The binder covered a patch of mixed character on a DUF2007 domain-containing protein from Clostridia: a short strand, a neighbouring helix with acidic and hydrophobic side chains, and the helix at the C-terminal end.

The target sequence: MNGMALLAVVYPPEDSIIEGVLQTAGIKVLKLRESIAPVEGIAIGPLAEIKIYVPEDQLQTARDILSWAQQ

The starting antibody Fv: VH: QVQLQESGPGLVKPSETLSLTCTVSGGSSSKLWFYWGWIRQPPGKGLEWIGSINLNGYTSYNPSLKSRVTISVDTSKNQFSLKMNSMTAADTAVYYCAREGWFVDYDFDGPLSFYFDYWGQGTLVTVSS VL: QSALTQPPSVSGAPGQRVAISCTGSSADVRSVYGVHWYQQLPRTAPKLLIYGSNKRASGVPDRFSGSQSGTSASLVITGLQPEDEADYFCQSLLRRRLVHVFGTGTKVTVL

A model of the two together, with the target as the first chain:
């Protein structure tokens, strides 16, 4: 993860929406999916958390872009 | 300003299906970033989320109601709709439609969060013979 | 069947401070991020007050503030005014189930 910073922790389909917006702005996106074992006693067909990373020097730019897109 | 307005019958007979429509006006541009939800409130009681839909048709439902609820969207009319089967007196409530916004909370390592920022005025649905 | 519990009522005189708690089950709400607060004036729809636990919605006076710690969140009203008499609801996401839940509701009475 050198030179990358955590931008967001999301679920589908928001991971794809964010990736698309950032890629259109020329920002490199790395998505890491956490594989979650079922919680005991609960059947989870679950939305896995997806960690979205961007280059450290573009973190604030990425945050600004997401803020505008949510307006 | 986004405005939401519920429409549909105010009276439903037991065992029949409720059908409500929410018409959205005012804020047409960032449609992909929002969910559209239904929330109800029995008279004198609290709020219960029923379900939500985005414009790509992705739906999420309250598990306690999921077996009898369907939410759909008609983007050509700027509308989304609720159908709830097998109505009983316990389903008597004010039904609200609302816009569901989301944001990334950068103060806590970026978790996604959801909230209802615009609400319709609500419509009372009474289930009675 | 709400996973978010609030006191049924709180009261205060004009000018005083009141606090409303919103407490989740530790089993379902391991980390309560983004607790949101709504004001419902009599015979009206709910209105967003606080989002993301501590951020005021547009037009909300700064006497309203929010915070969270662990499985609990709080809405604080300082300088209580007669127009603050209303029902207040918290709302959050049950992350393991991705289900939106509203708190049980709190009636604020201005004495």
């Amino acid at each position: 993860m050198n030179g990358m910073a955590l931008l967001a922790v999301v679920y589908p389909p928001e991971d794809s929406i964010i990736e698309g917006v950032l890629q259109t702005a020329g920002i490199k996106v790395l998505k890491l999916r956490e594989s979650i074992a079922p919680v005991e006693g609960i059947a989870i067909g679950p939305l896995a958390e997806i960690k979205i990373y961007v280059p450290e020097d573009q973190l604030q730019t990425a945050r600004d872009i997401l803020s505008w897109a949510q307006q | 300003q986004v405005q939401l307005q519920e429409s549909g019958p105010g009276l439903v007979k037991p065992s029949e299906t409720l059908s409500l429509t929410c018409t959205v006006s005012g804020g047409s541009s960032s449609k992909l970033w929002f969910y559209w939800g239904w929330i109800r409130q029995p008279p004198g009681k609290g709020l219960e989320w029923i379900g939500s839909i985005n414009l790509n048709g992705y739906t999420s439902y309250n598990p306690s109601l999921k077996s009898r609820v369907t939410i759909s969207v008609d983007t050509s009319k700027n509308q989304f709709s609720l159908k709830m089967n097998s109505m009983t007196a316990a389903d008597t409530a004010v039904y609200y439609c609302a816009r569901e916004g989301w944001f990334v909370d950068y103060d806590f390592d970026g978790p996604l969060s959801f909230y209802f920022d615009y609400w319709g005025q609500g419509t009372l649905v009474t289930v009675s013979s | 069947q709400s996973a978010l519990t609030q006191p049924p009522s709180v009261s205060g005189a004009p000018g005083q401070r009141v606090a409303i708690s919103c407490t989740g089950s530790s089993a379902d709400v391991r980390s309560v991020y983004g607790v949101h607060w709504y004001q419902q004036l009599p015979r009206t729809a709910p209105k967003l007050l606080i989002y993301g636990s501590n951020k005021r919605a547009s037009g909300v006076p700064d006497r309203f503030s929010g915070s969270q710690s662990g499985t609990s969140a709080s809405l604080v009203i300082t300088g209580l005014q007669p127009e603050d008499e209303a029902d207040y609801f918290c709302q959050s996401l049950l992350r393991r189930r991705l289900v939106h839940v509203f708190g049980t509701g709190t009636k604020v009475t201005v004495l």

Binder residues are marked HC (heavy chain) or LC (light chain), and numbering runs sequentially along each chain, without an antibody numbering scheme. Every structure and every effect on binding here was predicted by a model, not measured.

The first design was HC F34Y/G101R. HC F34 had only grazed the target's Q70 and Q71, and HC G101 had no steady contact. Predicted binding was improved, and this became the working design. The new tyrosine made no lasting contact and the arginine just reached target Q70, but nearby HC L32 and W102 now lay against target I17. The pair may have helped indirectly by settling the loops, though neither edit can be credited alone.

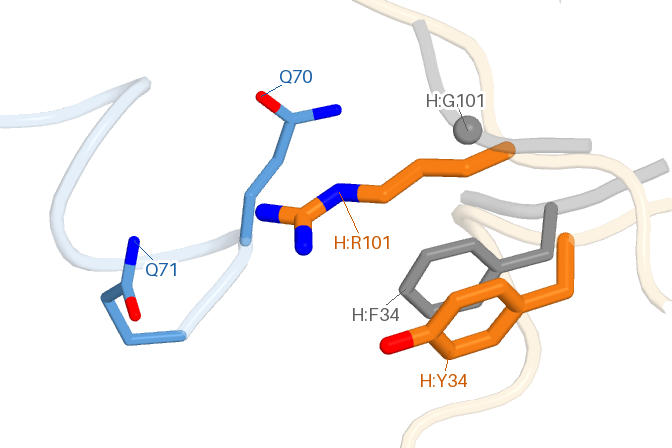
HC F34Y/G101R beside target Q70 and Q71, with old side chains in gray, new ones in orange and target residues in blue. The close-ups each come from a single predicted structure, whose polar contacts are dashed; the text counts only contacts that most of the models share.

Next came HC W102L. The tryptophan had rested on the target's E14, I17 and I18, with its backbone hydrogen-bonded to target Q70. This design scored far below the working design. Leucine merely brushed Q70, the binder shifted, and HC G110 lost its backbone hydrogen bond to target V9. Leucine is hydrophobic too, but it was probably too small to span the helix face as the broad indole had.

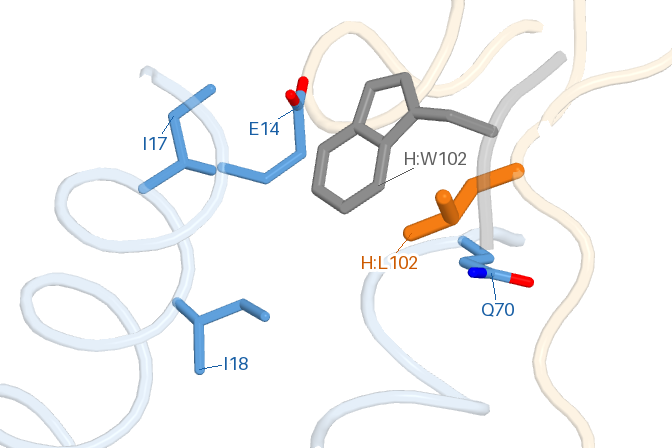
HC W102L with target E14, I17, I18 and Q70.

HC Y34I/Y35E/Y106R was then combined with LC R96F. HC Y34 had no steady contact, HC Y35 hydrogen-bonded to and lay against target E14, HC Y106 covered target L7 and R63, and LC R96 skimmed target I36 and V39. Predicted binding was sharply reduced, and the model could not place the binder reliably. Charge repulsion is a plausible cause, since the edits put a glutamate where E14 had been held and an arginine near R63, but the four effects cannot be separated.

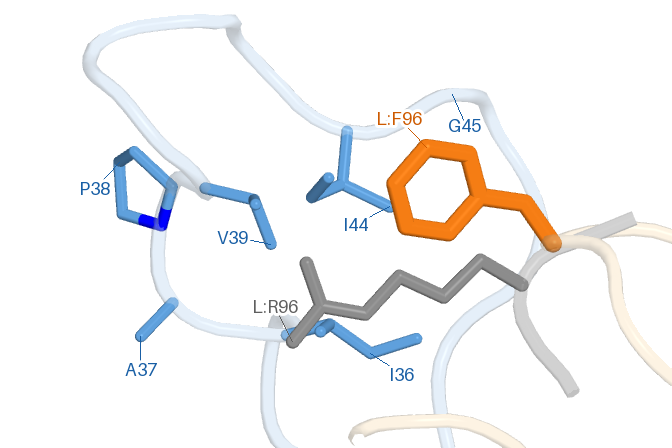
LC R96F overlaid on the earlier pose, near target I36, V39, I44 and G45.

HC L112F changed a leucine that nestled against the target's V10 and E14 and shared a backbone hydrogen bond with its V9. The design was predicted to bind far worse, with no dependable pose. The space between strand and helix may fit a leucine too closely to accept a rigid ring.

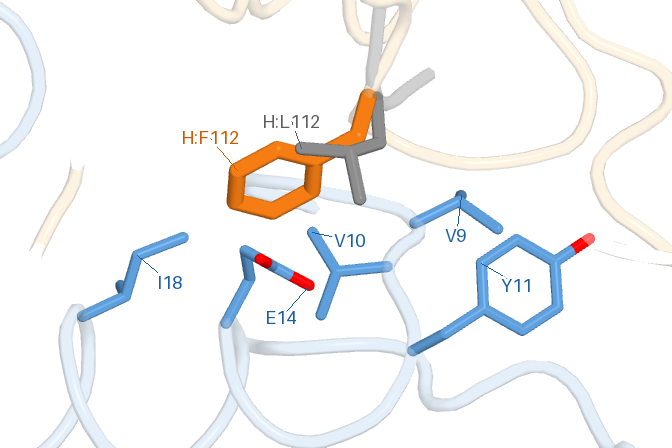
HC L112F overlaid on the earlier pose, with target V9, V10 and E14.

One position back, HC P111R replaced a proline in faint contact with target V9. It scored above the working design and took its place. The arginine lay along V9 and formed a salt bridge with target E49, which lost its bridge to LC R95. A long side chain offering both packing and a positive tip apparently suited this spot, even though E49 had only changed partners.

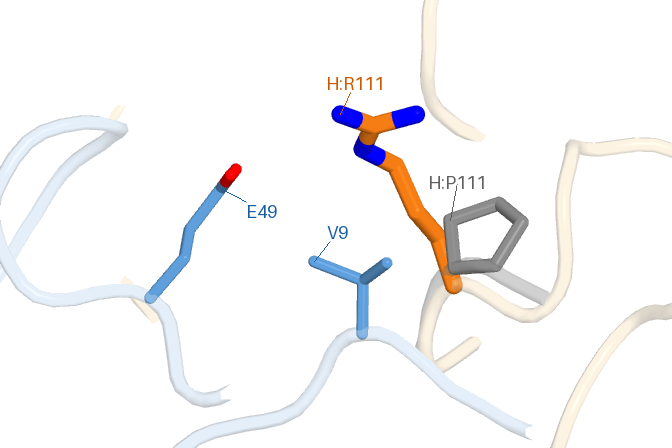
HC P111R with target V9 and E49.

The following design joined HC W33G/D109G with LC V32K/R95D. HC W33 had leaned on the target's A69 and Q70 and hydrogen-bonded to the A69 backbone. HC D109 lightly touched target L6 and V9, LC R95 grazed target Y11, and LC V32 had no steady contact. Predicted binding was improved, and all four edits were carried forward. The new residues made little or no contact themselves, but HC K31 now lay on target W68 and A69, and HC L32 on A69. Removing the tryptophan may have let its loop settle differently on the terminal helix, although that edit was never tried alone.

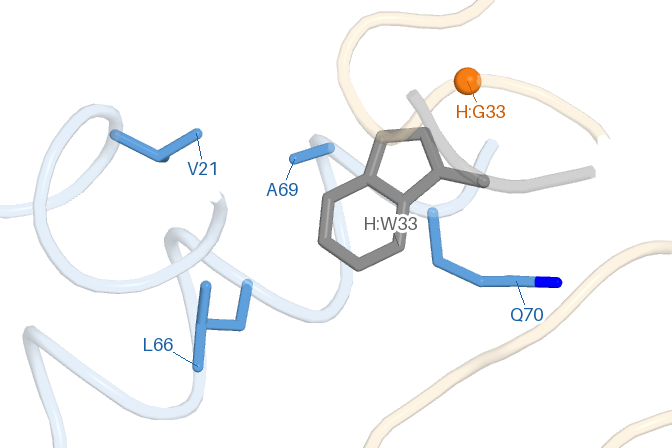
HC W33G with target V21, L66, A69 and Q70.

HC L32Y/W102F/Y106W came with LC Y33M. On the target, HC L32 had covered A69 and Q70, HC W102 had covered E14, I17 and I18, HC Y106 had rested on L7 and R63, and LC Y33 had brushed Y11. The result scored far below the working design. Yet HC Y32 spread across both helices, HC W106 added a hydrogen bond to the target's L7 backbone, and LC M33 settled on Y11. Against that, HC F102 missed I17, HC K31 left W68 and A69, and HC R101 lost a hydrogen bond to the target's Q70 backbone. Those losses may have mattered more, but the contacts do not clearly explain so large a drop.

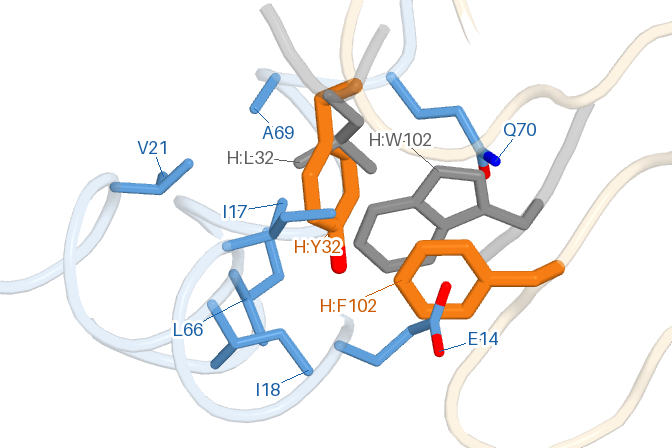
HC L32Y/W102F with target E14, I17, I18, V21, L66, A69 and Q70.

LC R96M replaced an arginine that by now formed a salt bridge with target E34 and lay against target P46. Predicted binding was essentially unchanged, and the working design kept its arginine. Methionine touched target G45 instead, suggesting that the salt bridge contributed little.

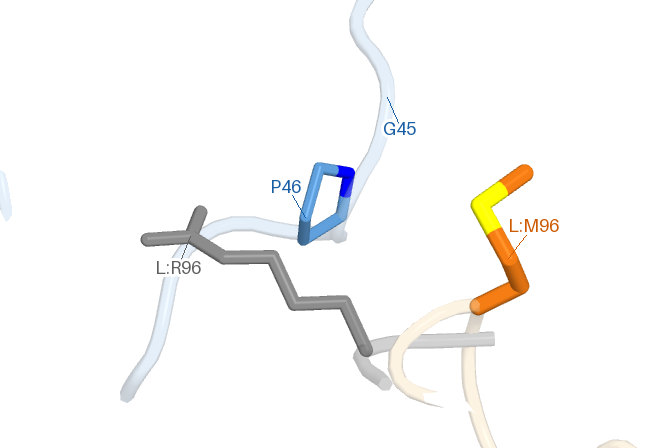
LC R96M near target G45 and P46, with the old binder overlaid on the new pose.

HC R101S/F103A/V104F/G110D reworked the third heavy-chain loop. HC R101 had hydrogen-bonded to the backbone of target Q70 and Q71, HC F103 sat on Q70, HC V104 sat on target A8, and HC G110 paired its backbone with target V9. This design was predicted to bind far worse and had no reliable pose. Shrinking two residues probably loosened the hold on the target's C-terminus, while enlarging the other two may have crowded the strand. No single edit can be blamed.

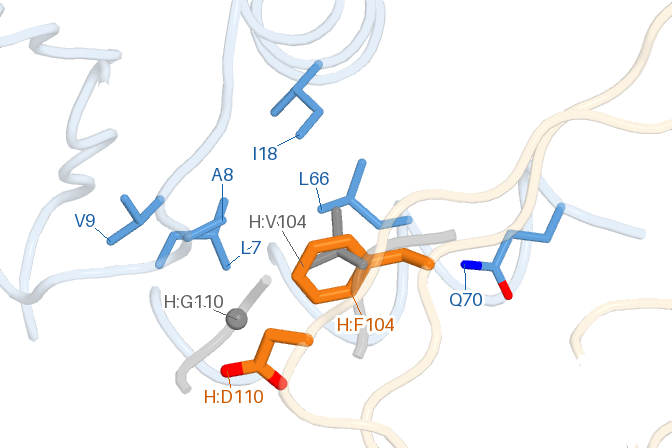
HC V104F/G110D with target L7, A8, V9 and Q70.

HC Y35M exchanged the tyrosine that lay against target E14 and hydrogen-bonded to it. Predicted binding was greatly reduced. Methionine found no steady contact, the binder moved, and HC W102 also lost E14. With neither a ring nor a hydroxyl, methionine presumably could not hold the glutamate.

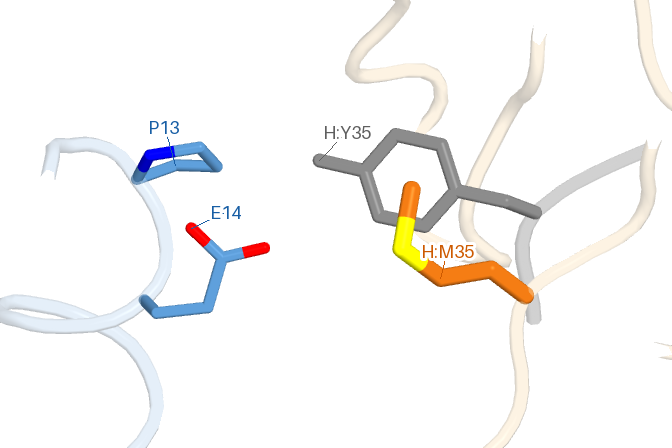
HC Y35M with target P13 and E14.

HC Y35N/W102Y altered two aromatics that met at target E14, the second also covering target I17 and I18. It scored far below the working design, and no convincing pose emerged. Asparagine can donate a hydrogen bond but likely lacked the reach, and tyrosine offers less hydrophobic surface than tryptophan. Either or both could have been responsible.

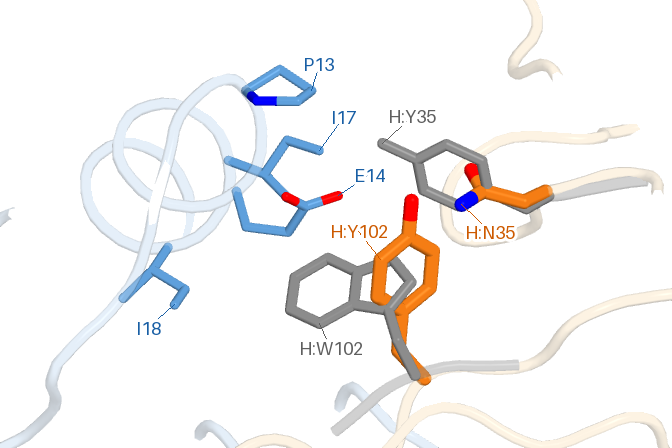
HC Y35N/W102Y overlaid on the earlier pose, with target P13, E14, I17 and I18.

In HC L32G/Y58R, the old leucine had rested on the target's A69 and Q70, and the old tyrosine on its P13. Predicted binding was reduced. The arginine kept P13 and added a hydrogen bond to the target's P12 backbone, but the glycine made no steady contact, and HC K31 came off target W68 and A69. Lost packing on the terminal helix may have outweighed the new bonds, though the two edits were not tested separately.

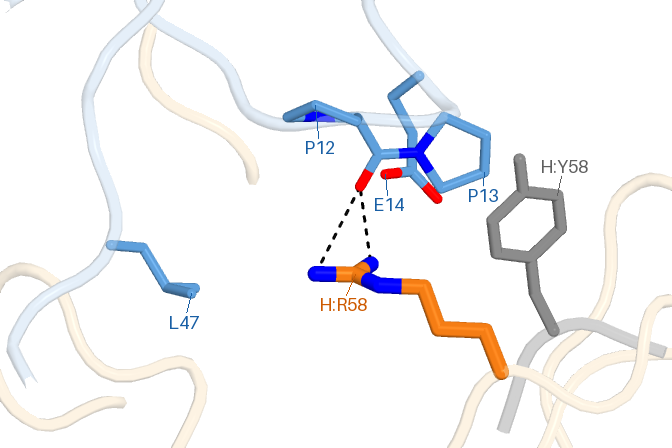
HC Y58R with target P12, P13 and E14.

HC L32R/W102L changed the leucine on target A69 and Q70 together with the tryptophan on target E14, I17 and I18. The design was predicted to bind far worse, and the model settled on no trustworthy pose. HC W102L had already been costly alone, so this said little about the arginine.

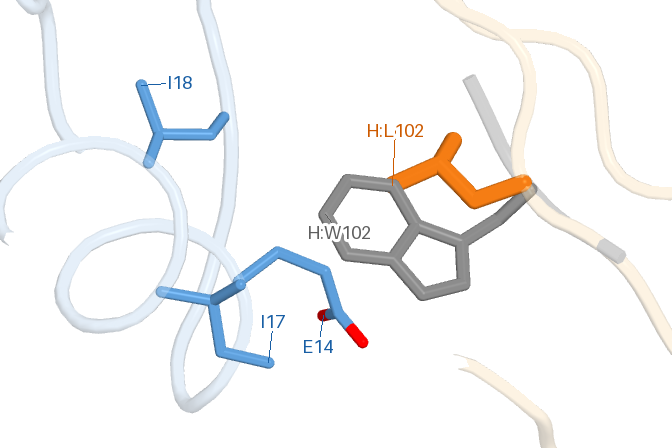
HC W102L overlaid on the earlier pose, with target E14, I17 and I18.

HC Y35I put a branched side chain in place of the tyrosine holding target E14. It scored far below the working design. Isoleucine made no lasting contact, and HC K31 slid from target W68 and A69 to Q71. As with methionine, hydrophobic bulk seemed a poor substitute for a ring carrying a hydrogen-bond donor.

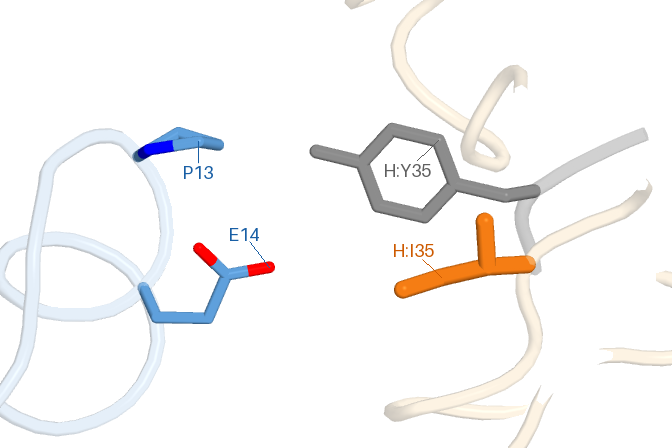
HC Y35I with target P13 and E14.

HC G109A was paired with LC R96I. The glycine had skimmed target V9, while the arginine bridged to target E34 and touched target P46. Predicted binding was about the same, and neither edit was kept. Alanine skimmed V9 just as lightly and isoleucine had no steady contact, again suggesting that the E34 salt bridge was dispensable.

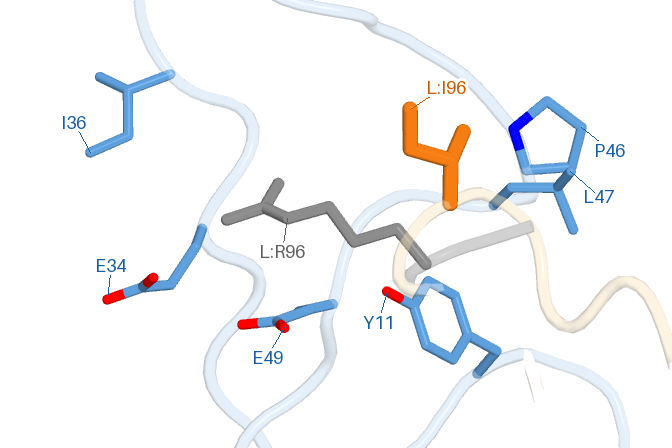
LC R96I near target E34, I36, P46 and L47.

The best design overall carried HC W33G/F34Y/G101R/D109G/P111R and LC V32K/R95D. It was predicted to bind far better than the start, with a confidently modelled interface.

Its sequence: VH: QVQLQESGPGLVKPSETLSLTCTVSGGSSSKLGYYWGWIRQPPGKGLEWIGSINLNGYTSYNPSLKSRVTISVDTSKNQFSLKMNSMTAADTAVYYCARERWFVDYDFGGRLSFYFDYWGQGTLVTVSS VL: QSALTQPPSVSGAPGQRVAISCTGSSADVRSKYGVHWYQQLPRTAPKLLIYGSNKRASGVPDRFSGSQSGTSASLVITGLQPEDEADYFCQSLLDRRLVHVFGTGTKVTVL

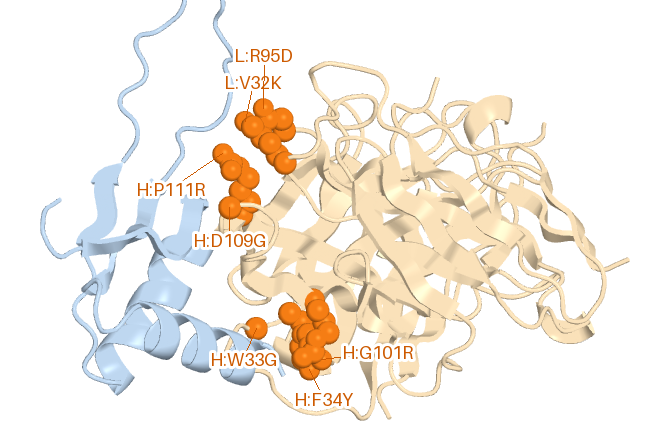
The final complex, with the target in pale blue, the binder in pale orange and side chains that differ from the start as orange spheres.

For this target, the predictions favor a firm hold on the helix bearing E14, I17 and I18, with tyrosine at HC 35 to hydrogen-bond to E14 and tryptophan at HC 102 to cover all three. Every design that replaced either scored far lower. Along the target's strand, they favor leucine over phenylalanine at HC 112 and arginine over proline at HC 111, although that arginine's bridge to E49 was not among the main contacts of the final model. HC V104, Y106 and G110 also lined the strand, while HC K31, L32, R101 and F103 held the target's C-terminal end through packing and hydrogen bonds to its backbone. The evidence for these is weaker, as none was edited alone.

The predictions argue against shrinking the two central aromatics, crowding the strand and, more tentatively, placing like charges opposite the target's E14 or R63. LC 96 tolerated uncharged side chains, and a design with new contacts elsewhere could still score far lower.